The target is a DUF6894 domain-containing protein from Sphingomonadales, possibly a single domain of it: MARYNIELRTESRVSETLQVEKADLTELRIEVARFVGDLLKDHANQIWIDEDWRVDVTDQTGLILYVMQITATNSAATAPLRR

The starting design is a 67-residue minibinder: SDWILSITFYFFDDDGNLKYITFSADSDSDDIEFYTEELLKELDEDQQEVIEILYEAFLDVIEELKS

The two are predicted to dock like this:
């Protein structure tokens, strides 16, 4: 089992950090994909406010294994906030 | 268009080279655009599974936004 960090970052701050223990990188990759998918589904309104999310996955030494970048652009009139 | 949403997945191949795949959609188009340096068949099975999970999540969000 090894420990990894999954960090959600917006422009100038870290919004959320998750530590996970996985037996291998295959399990880690699936967990990271599920985390990002859930993030998009559960917090879609927030991405339009933040405009940019970066998810970094690092090991215990700080080595970056994966990076995911989500970018959104909108006009205020069409954002989900106006439902 | 009223909105554009993109997701880019960065990963390292077996040689240590940085690679990426991008999904992009906007409010005006019915199509999702893909940008990649490699054919999906050349990715290993783990990378393909990750991409499929992300693609499905991306589709769900896009469908909700356009509904």
């Amino acid at each position: 089992m090894a420990r990894y960090n999954i960090e959600l970052r917006t422009e100038s701050r870290v919004s959320e950090t998750l530590q996970v223990e996985k037996a291998d990188l295959t399990e880690l990759r699936i967990e990271v994909a599920r985390f990002v998918g859930d993030l998009l589904k559960d917090h879609a309104n927030q991405i339009w406010i933040d405009e940019d999310w970066r998810v970094d996955v690092t090991d215990q030494t700080g080595l970056i294994l994966y990076v995911m970048q989500i970018t959104a652009t909108n006009s205020a009139a069409t954002a989900p906030l106006r439902r | 268009s009223d909105w554009i949403l993109s997701i880019t997945f960065y990963f390292f191949d077996d040689d240590g080279n940085l690679k990426y795949i991008t999904f992009s959609a906007d409010s005006d188009s019915d199509d999702i655009e893909f940008y990649t340096e490699e054919l999906l068949k050349e990715l290993d099975e783990d990378q393909q599974e990750v991409i499929e999970i992300l693609y499905e999540a991306f589709l769900d969000v896009i469908e909700e936004l356009k509904s």

The site combines a strand edge, target L65 to N74, with a helical surface that includes R29, A33, G37, L40, K41 and W48. The binder's first strand pairs with that edge through backbone hydrogen bonds, while its first helix lies along the helical surface. All structures and binding outcomes described here are computational predictions, and none has been measured. Each candidate is made from the best design so far, the incumbent, and compared with it.

## Candidate 1

F11Y/E49N/L54I leaves computed binding about the same, and the starting design stays. On the binder's strand, Y11 rests more fully against target Y66. On its helix, N49 loses target I30, I54 keeps target A33 and M68 but not V36, and D46 loses its salt bridge to target R29. Gains and losses may cancel, or each may matter little.

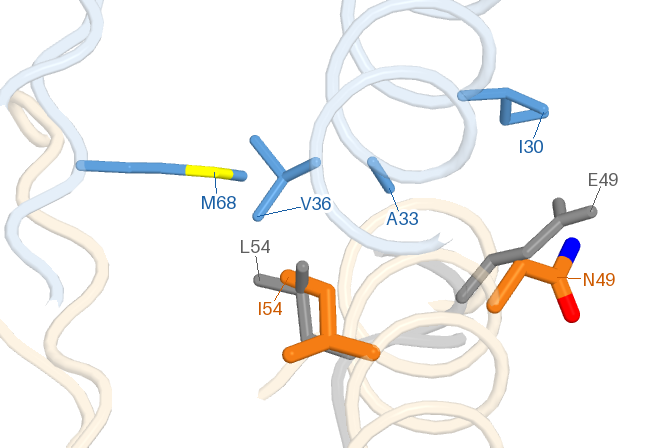
L54I and E49N near target I30, A33, V36 and M68, with old side chains in gray, new ones in orange and target residues in blue. Here and below, any dashes link polar atoms that lie close in one sampled model; a bond that most other predictions lack is treated as absent in the text.

## Candidate 2

Q47Y is predicted to boost binding and gives a new incumbent. The glutamine at this helix position has no stable partner, whereas tyrosine lies against target R29. An aromatic ring offers a broad surface to arginine's flat guanidinium group and aliphatic stem, which plausibly explains the gain.

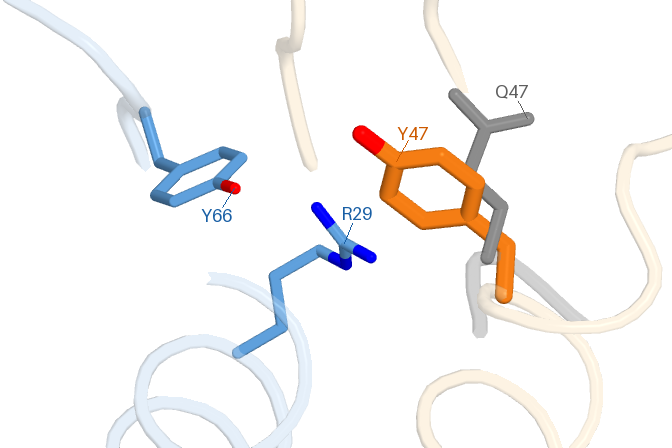
Q47Y with target R29 and Y66.

## Candidate 3

With F9L/I53N/L65I, the modelled interaction gets weaker, and the edits are dropped. Binder L9 keeps target M68 but loses Y66, which phenylalanine reaches. In the helix, I53 sits against target A33 and R34, while polar N53 only grazes I30 and A33. Binder I65 still meets target W48. Reduced nonpolar contact at 9 or 53 is a likely cause, though the edits are not separated.

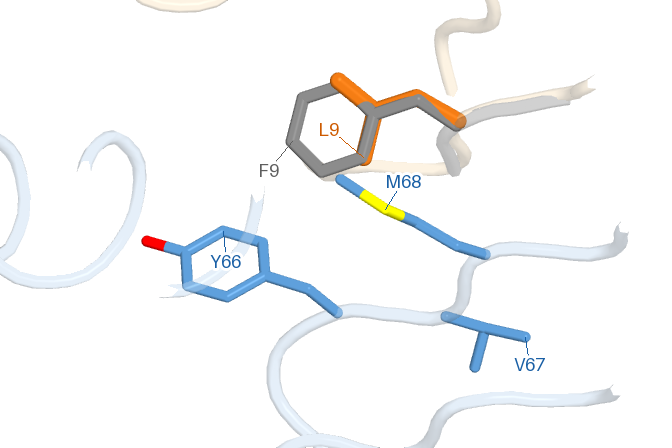
F9L with target Y66, V67 and M68.

## Candidate 4

The F9L/F12R/L54V design is predicted to bind more weakly and is set aside. Binder L9 again misses target Y66, and position 12 remains peripheral. The shorter V54 retains target A33 but loses V36 and M68. Since isoleucine at 54 loses V36 in a candidate with no net penalty, reaching M68 may matter more.

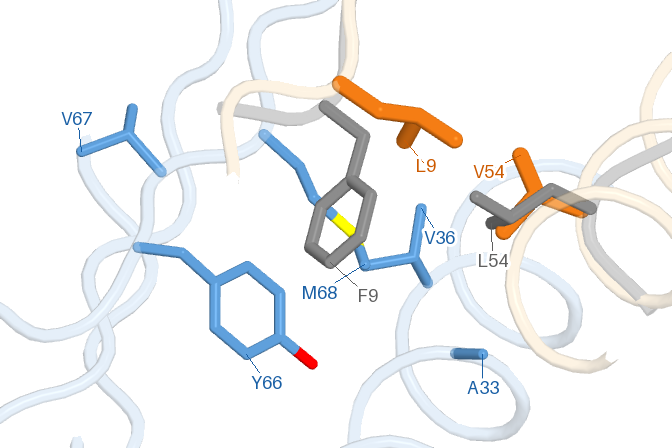
F9L and L54V with target A33, V36, Y66 and M68.

## Candidate 5

Computed binding goes down with S6Y/F9W/Y47A, so the incumbent holds. Binder Y6 preserves the backbone bond to target T71, but W9, despite its size, keeps only target M68 and loses Y66. Binder A47 scarcely reaches target R29, and a new salt bridge from binder D44 to that arginine does not rescue the design. Removing the useful tyrosine probably contributes, perhaps alongside a poorer fit at 9.

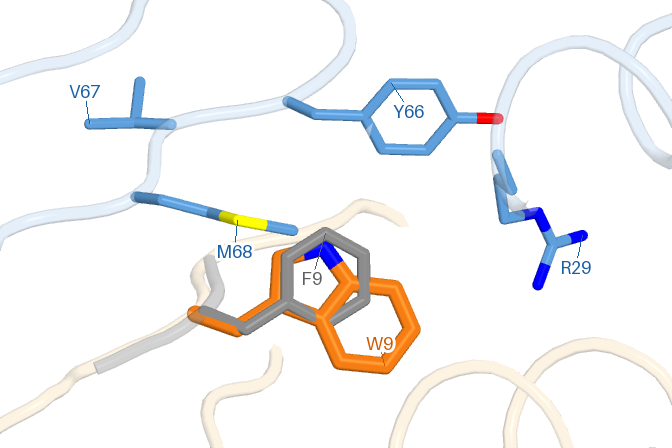
F9W with target R29, Y66 and M68.

## Candidate 6

A57G is predicted to diminish binding and is not kept. Binder A57 sits against target G37, where the absence of a side chain leaves room for a methyl group. Glycine only brushes target G37, L40 and K41. It probably leaves that space unfilled, and its flexibility may also destabilize the binder's helix.

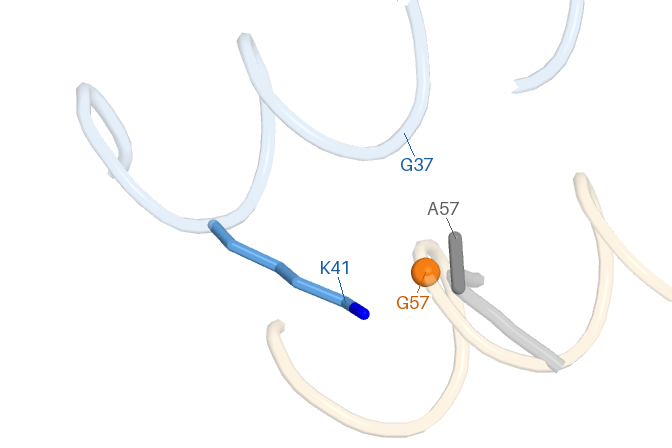
A57G with target G37 and K41.

## Candidate 7

I4F/D44E/D60E makes the modelled interaction stronger, and all three edits carry forward. Their contacts do not explain why: binder F4 keeps the backbone bond to target T73, E44 has no lasting partner, and E60 still lies against target K41. Elsewhere, binder D46 gains a backbone hydrogen bond to target R29, possibly reflecting a small adjustment of the helix.

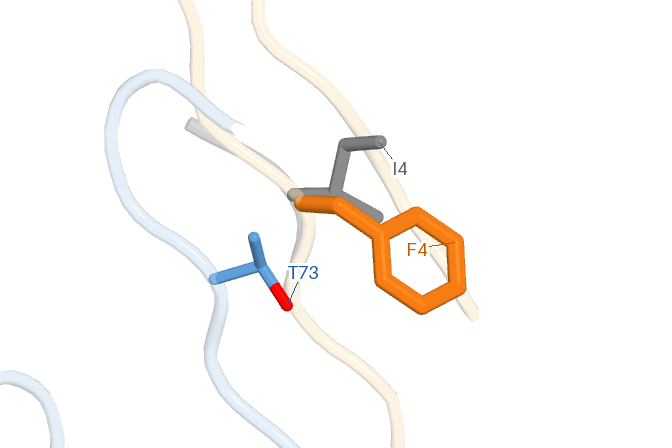
I4F with target T73.

## Candidate 8

The S1E/Y10R/L54N design is predicted to bind far more weakly and is discarded. Binder E1 loses a faint contact with target N74, and polar N54 gives up leucine's close fit against target A33, V36 and M68. The pose shifts as the strand pairing slips by two residues: binder position 10 bonds to target Q69 instead of V67, S6 to T73 instead of T71, and F4 to S75 instead of T73. Losing the leucine, or binder Y10's packing against target V67, may remove an anchor for the original alignment.

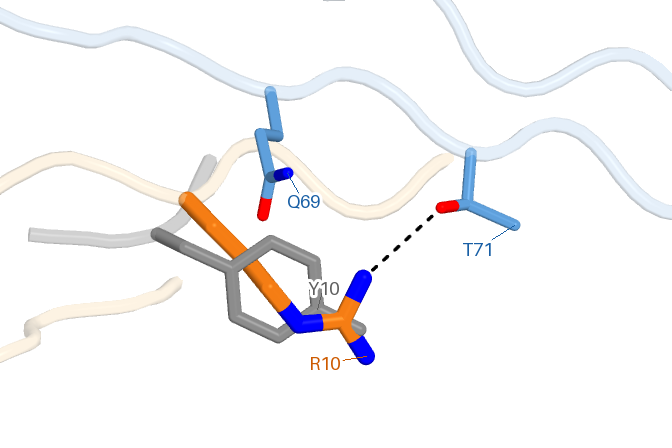
Y10R with target Q69 and T71, the old binder laid onto the new pose.

## Candidate 9

Computed binding goes up with F4Q/D46Y/F58M, which becomes the incumbent. Binder Q4 and Y46 retain their backbone bonds to target T73 and R29, while M58 loses a marginal contact with target L40. Elsewhere, binder S6 adds a hydrogen bond to target T71 and binder F12 settles against target L65, although binder L5 leaves target A72. The benefit may be indirect and cannot be assigned to one edit.

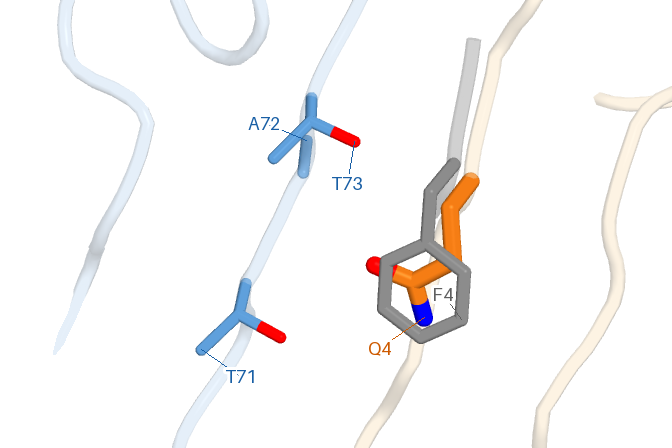
F4Q with target T71, A72 and T73.

## Candidate 10

Q4F makes little difference to predicted binding, so glutamine stays. The backbone bond to target T73 persists, binder V61 gains target A44, and binder S6 loses its extra bond to target T71. Position 4 seems to work mainly through its backbone, and F4Q alone is unlikely to explain the preceding gain.

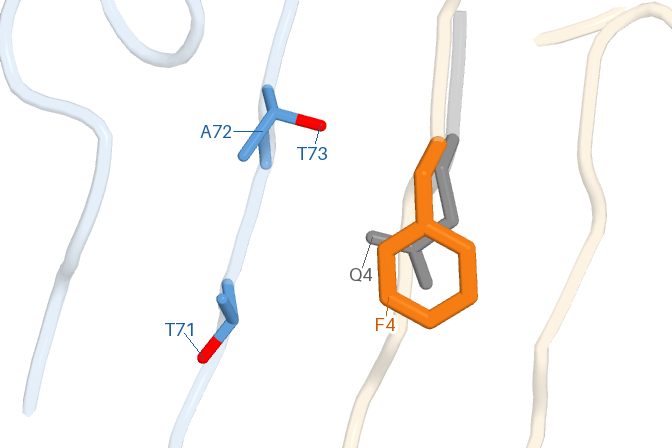
Q4F with target T71, A72 and T73.

## Candidate 11

A57G, now made in the updated incumbent, weakens the modelled interaction and is rejected. The contact with target G37 disappears, as do those of binder S1 with target N74 and binder I7 with target L40. Binder V61 gains target A44 and W48 without making up the difference. The same result in two backgrounds supports a role for alanine's methyl group.

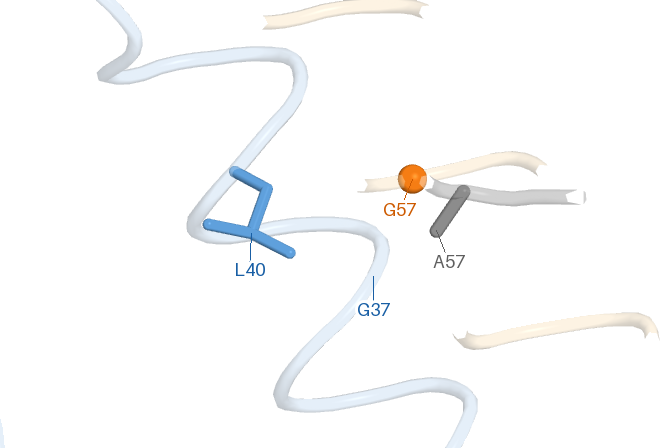
A57G with target G37 and L40.

## Candidate 12

D2N/Y46D/V50A is predicted to diminish binding, leaving the incumbent in place. Binder positions 2 and 46 keep their backbone bonds, and N2 adds another to target S75. In the helix, A50 still meets target R29 but loses valine's contact with A33, a plausible cost of the smaller side chain. Binder S1 and S6 also lose hydrogen bonds to target N74 and T71, and F12 leaves target L65.

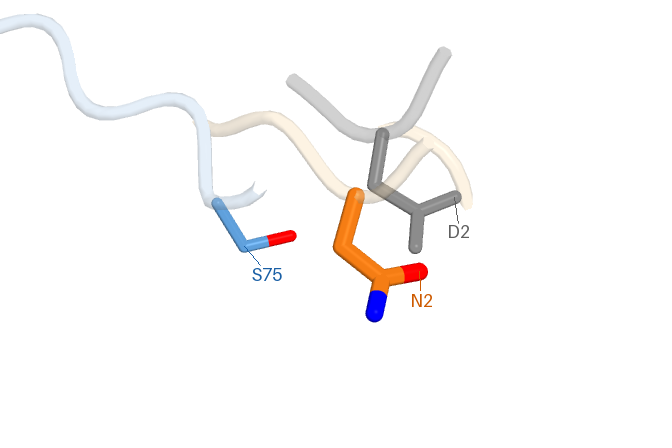
D2N with target S75.

## Candidate 13

Under S1P/F11Y/Y47H, computed binding falls, and none of the edits is retained. Proline removes binder S1's hydrogen bond to target N74, Y11 meets target Y66 as phenylalanine does, and H47 only skims target R29. Binder F12 also loses target L65, despite gains elsewhere such as binder F9 reaching target R29. The smaller ring at 47 is a reasonable suspect, though it is not tested alone.

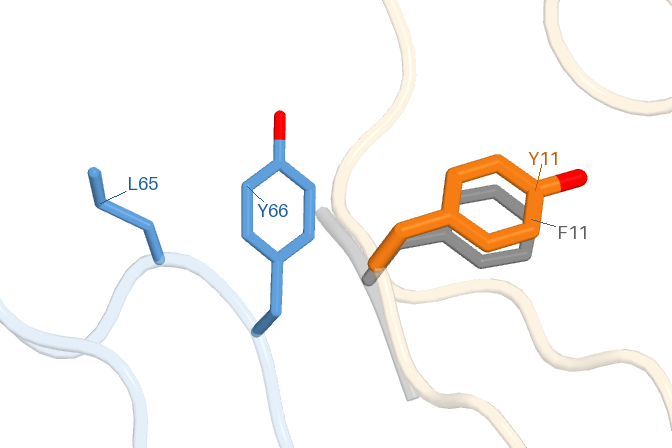
F11Y with target L65 and Y66.

## Candidate 14

The modelled interaction is essentially unchanged by D2N/Y46D/L65A, and the incumbent remains. Binder N2 and D46 bond as in candidate 12. Binder A65 largely withdraws from target W48 and S1 loses target N74, while binder A57 and V61 gain target K41 and A44. Tolerance of D2N/Y46D here points indirectly to V50A as the liability in candidate 12.

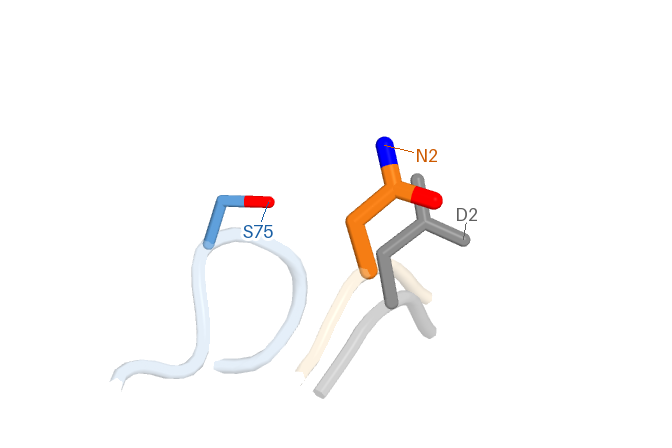
D2N with target S75.

## Candidate 15

D2N alone leaves predicted binding level and is not adopted. Either residue in this binder loop pairs with target S75 through the backbone, so the negative charge appears dispensable.

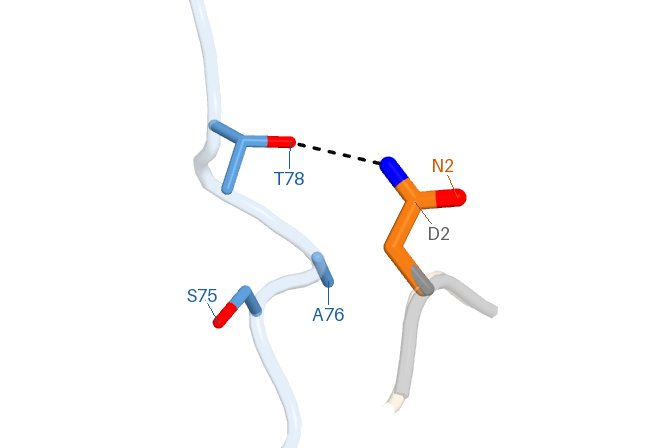
D2N with target S75, A76 and T78.

## Candidate 16

With S6T, computed binding holds steady, and serine is kept. Threonine maintains the backbone pairing with target T71 but lacks serine's additional bond to it, and binder S1 loses its bond to target N74. Neither lost bond appears essential.

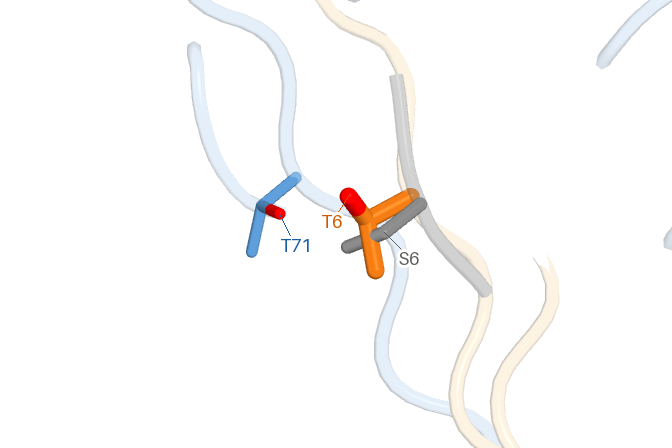
S6T with target T71.

## The resulting design

The best design overall is candidate 9: SDWQLSITFYFFDDDGNLKYITFSADSDSDDIEFYTEELLKELEEYYQEVIEILYEAMLEVIEELKS

It carries I4Q/D44E/D46Y/Q47Y/F58M/D60E relative to the start and is predicted to bind far more tightly. Its interface is modelled with confidence and includes a salt bridge between binder E60 and target K41.

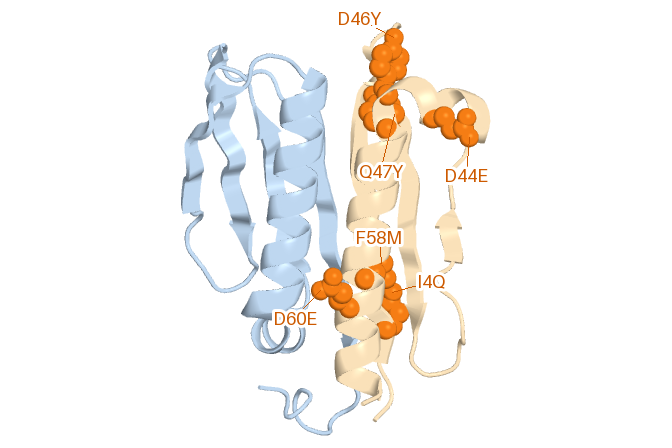
The final complex, with the target in pale blue, the binder in pale orange and side chains that differ from the start as orange spheres.

## What the target wants from a binder

The predictions favor a strand whose positions 2, 4, 6, 8 and 10 pair with the backbone of target S75, T73, T71, Q69 and V67. Side chains at 2, 4 and 6 allow some variation. The best design keeps F9 against target Y66 and M68, and Y10 against target V67. Leucine or tryptophan at 9 and arginine at 10 accompany weaker predicted binding, though always with other edits.

On the binder's helix, the clearest preferences are tyrosine at 47, against target R29, and alanine rather than glycine at 57, against target G37. Combined edits suggest that positions 50, 53 and 54 need nonpolar side chains large enough to cover target A33, with 54 also reaching target M68. The predictions favor keeping this face filled, avoiding both shortened side chains and polar replacements such as asparagine.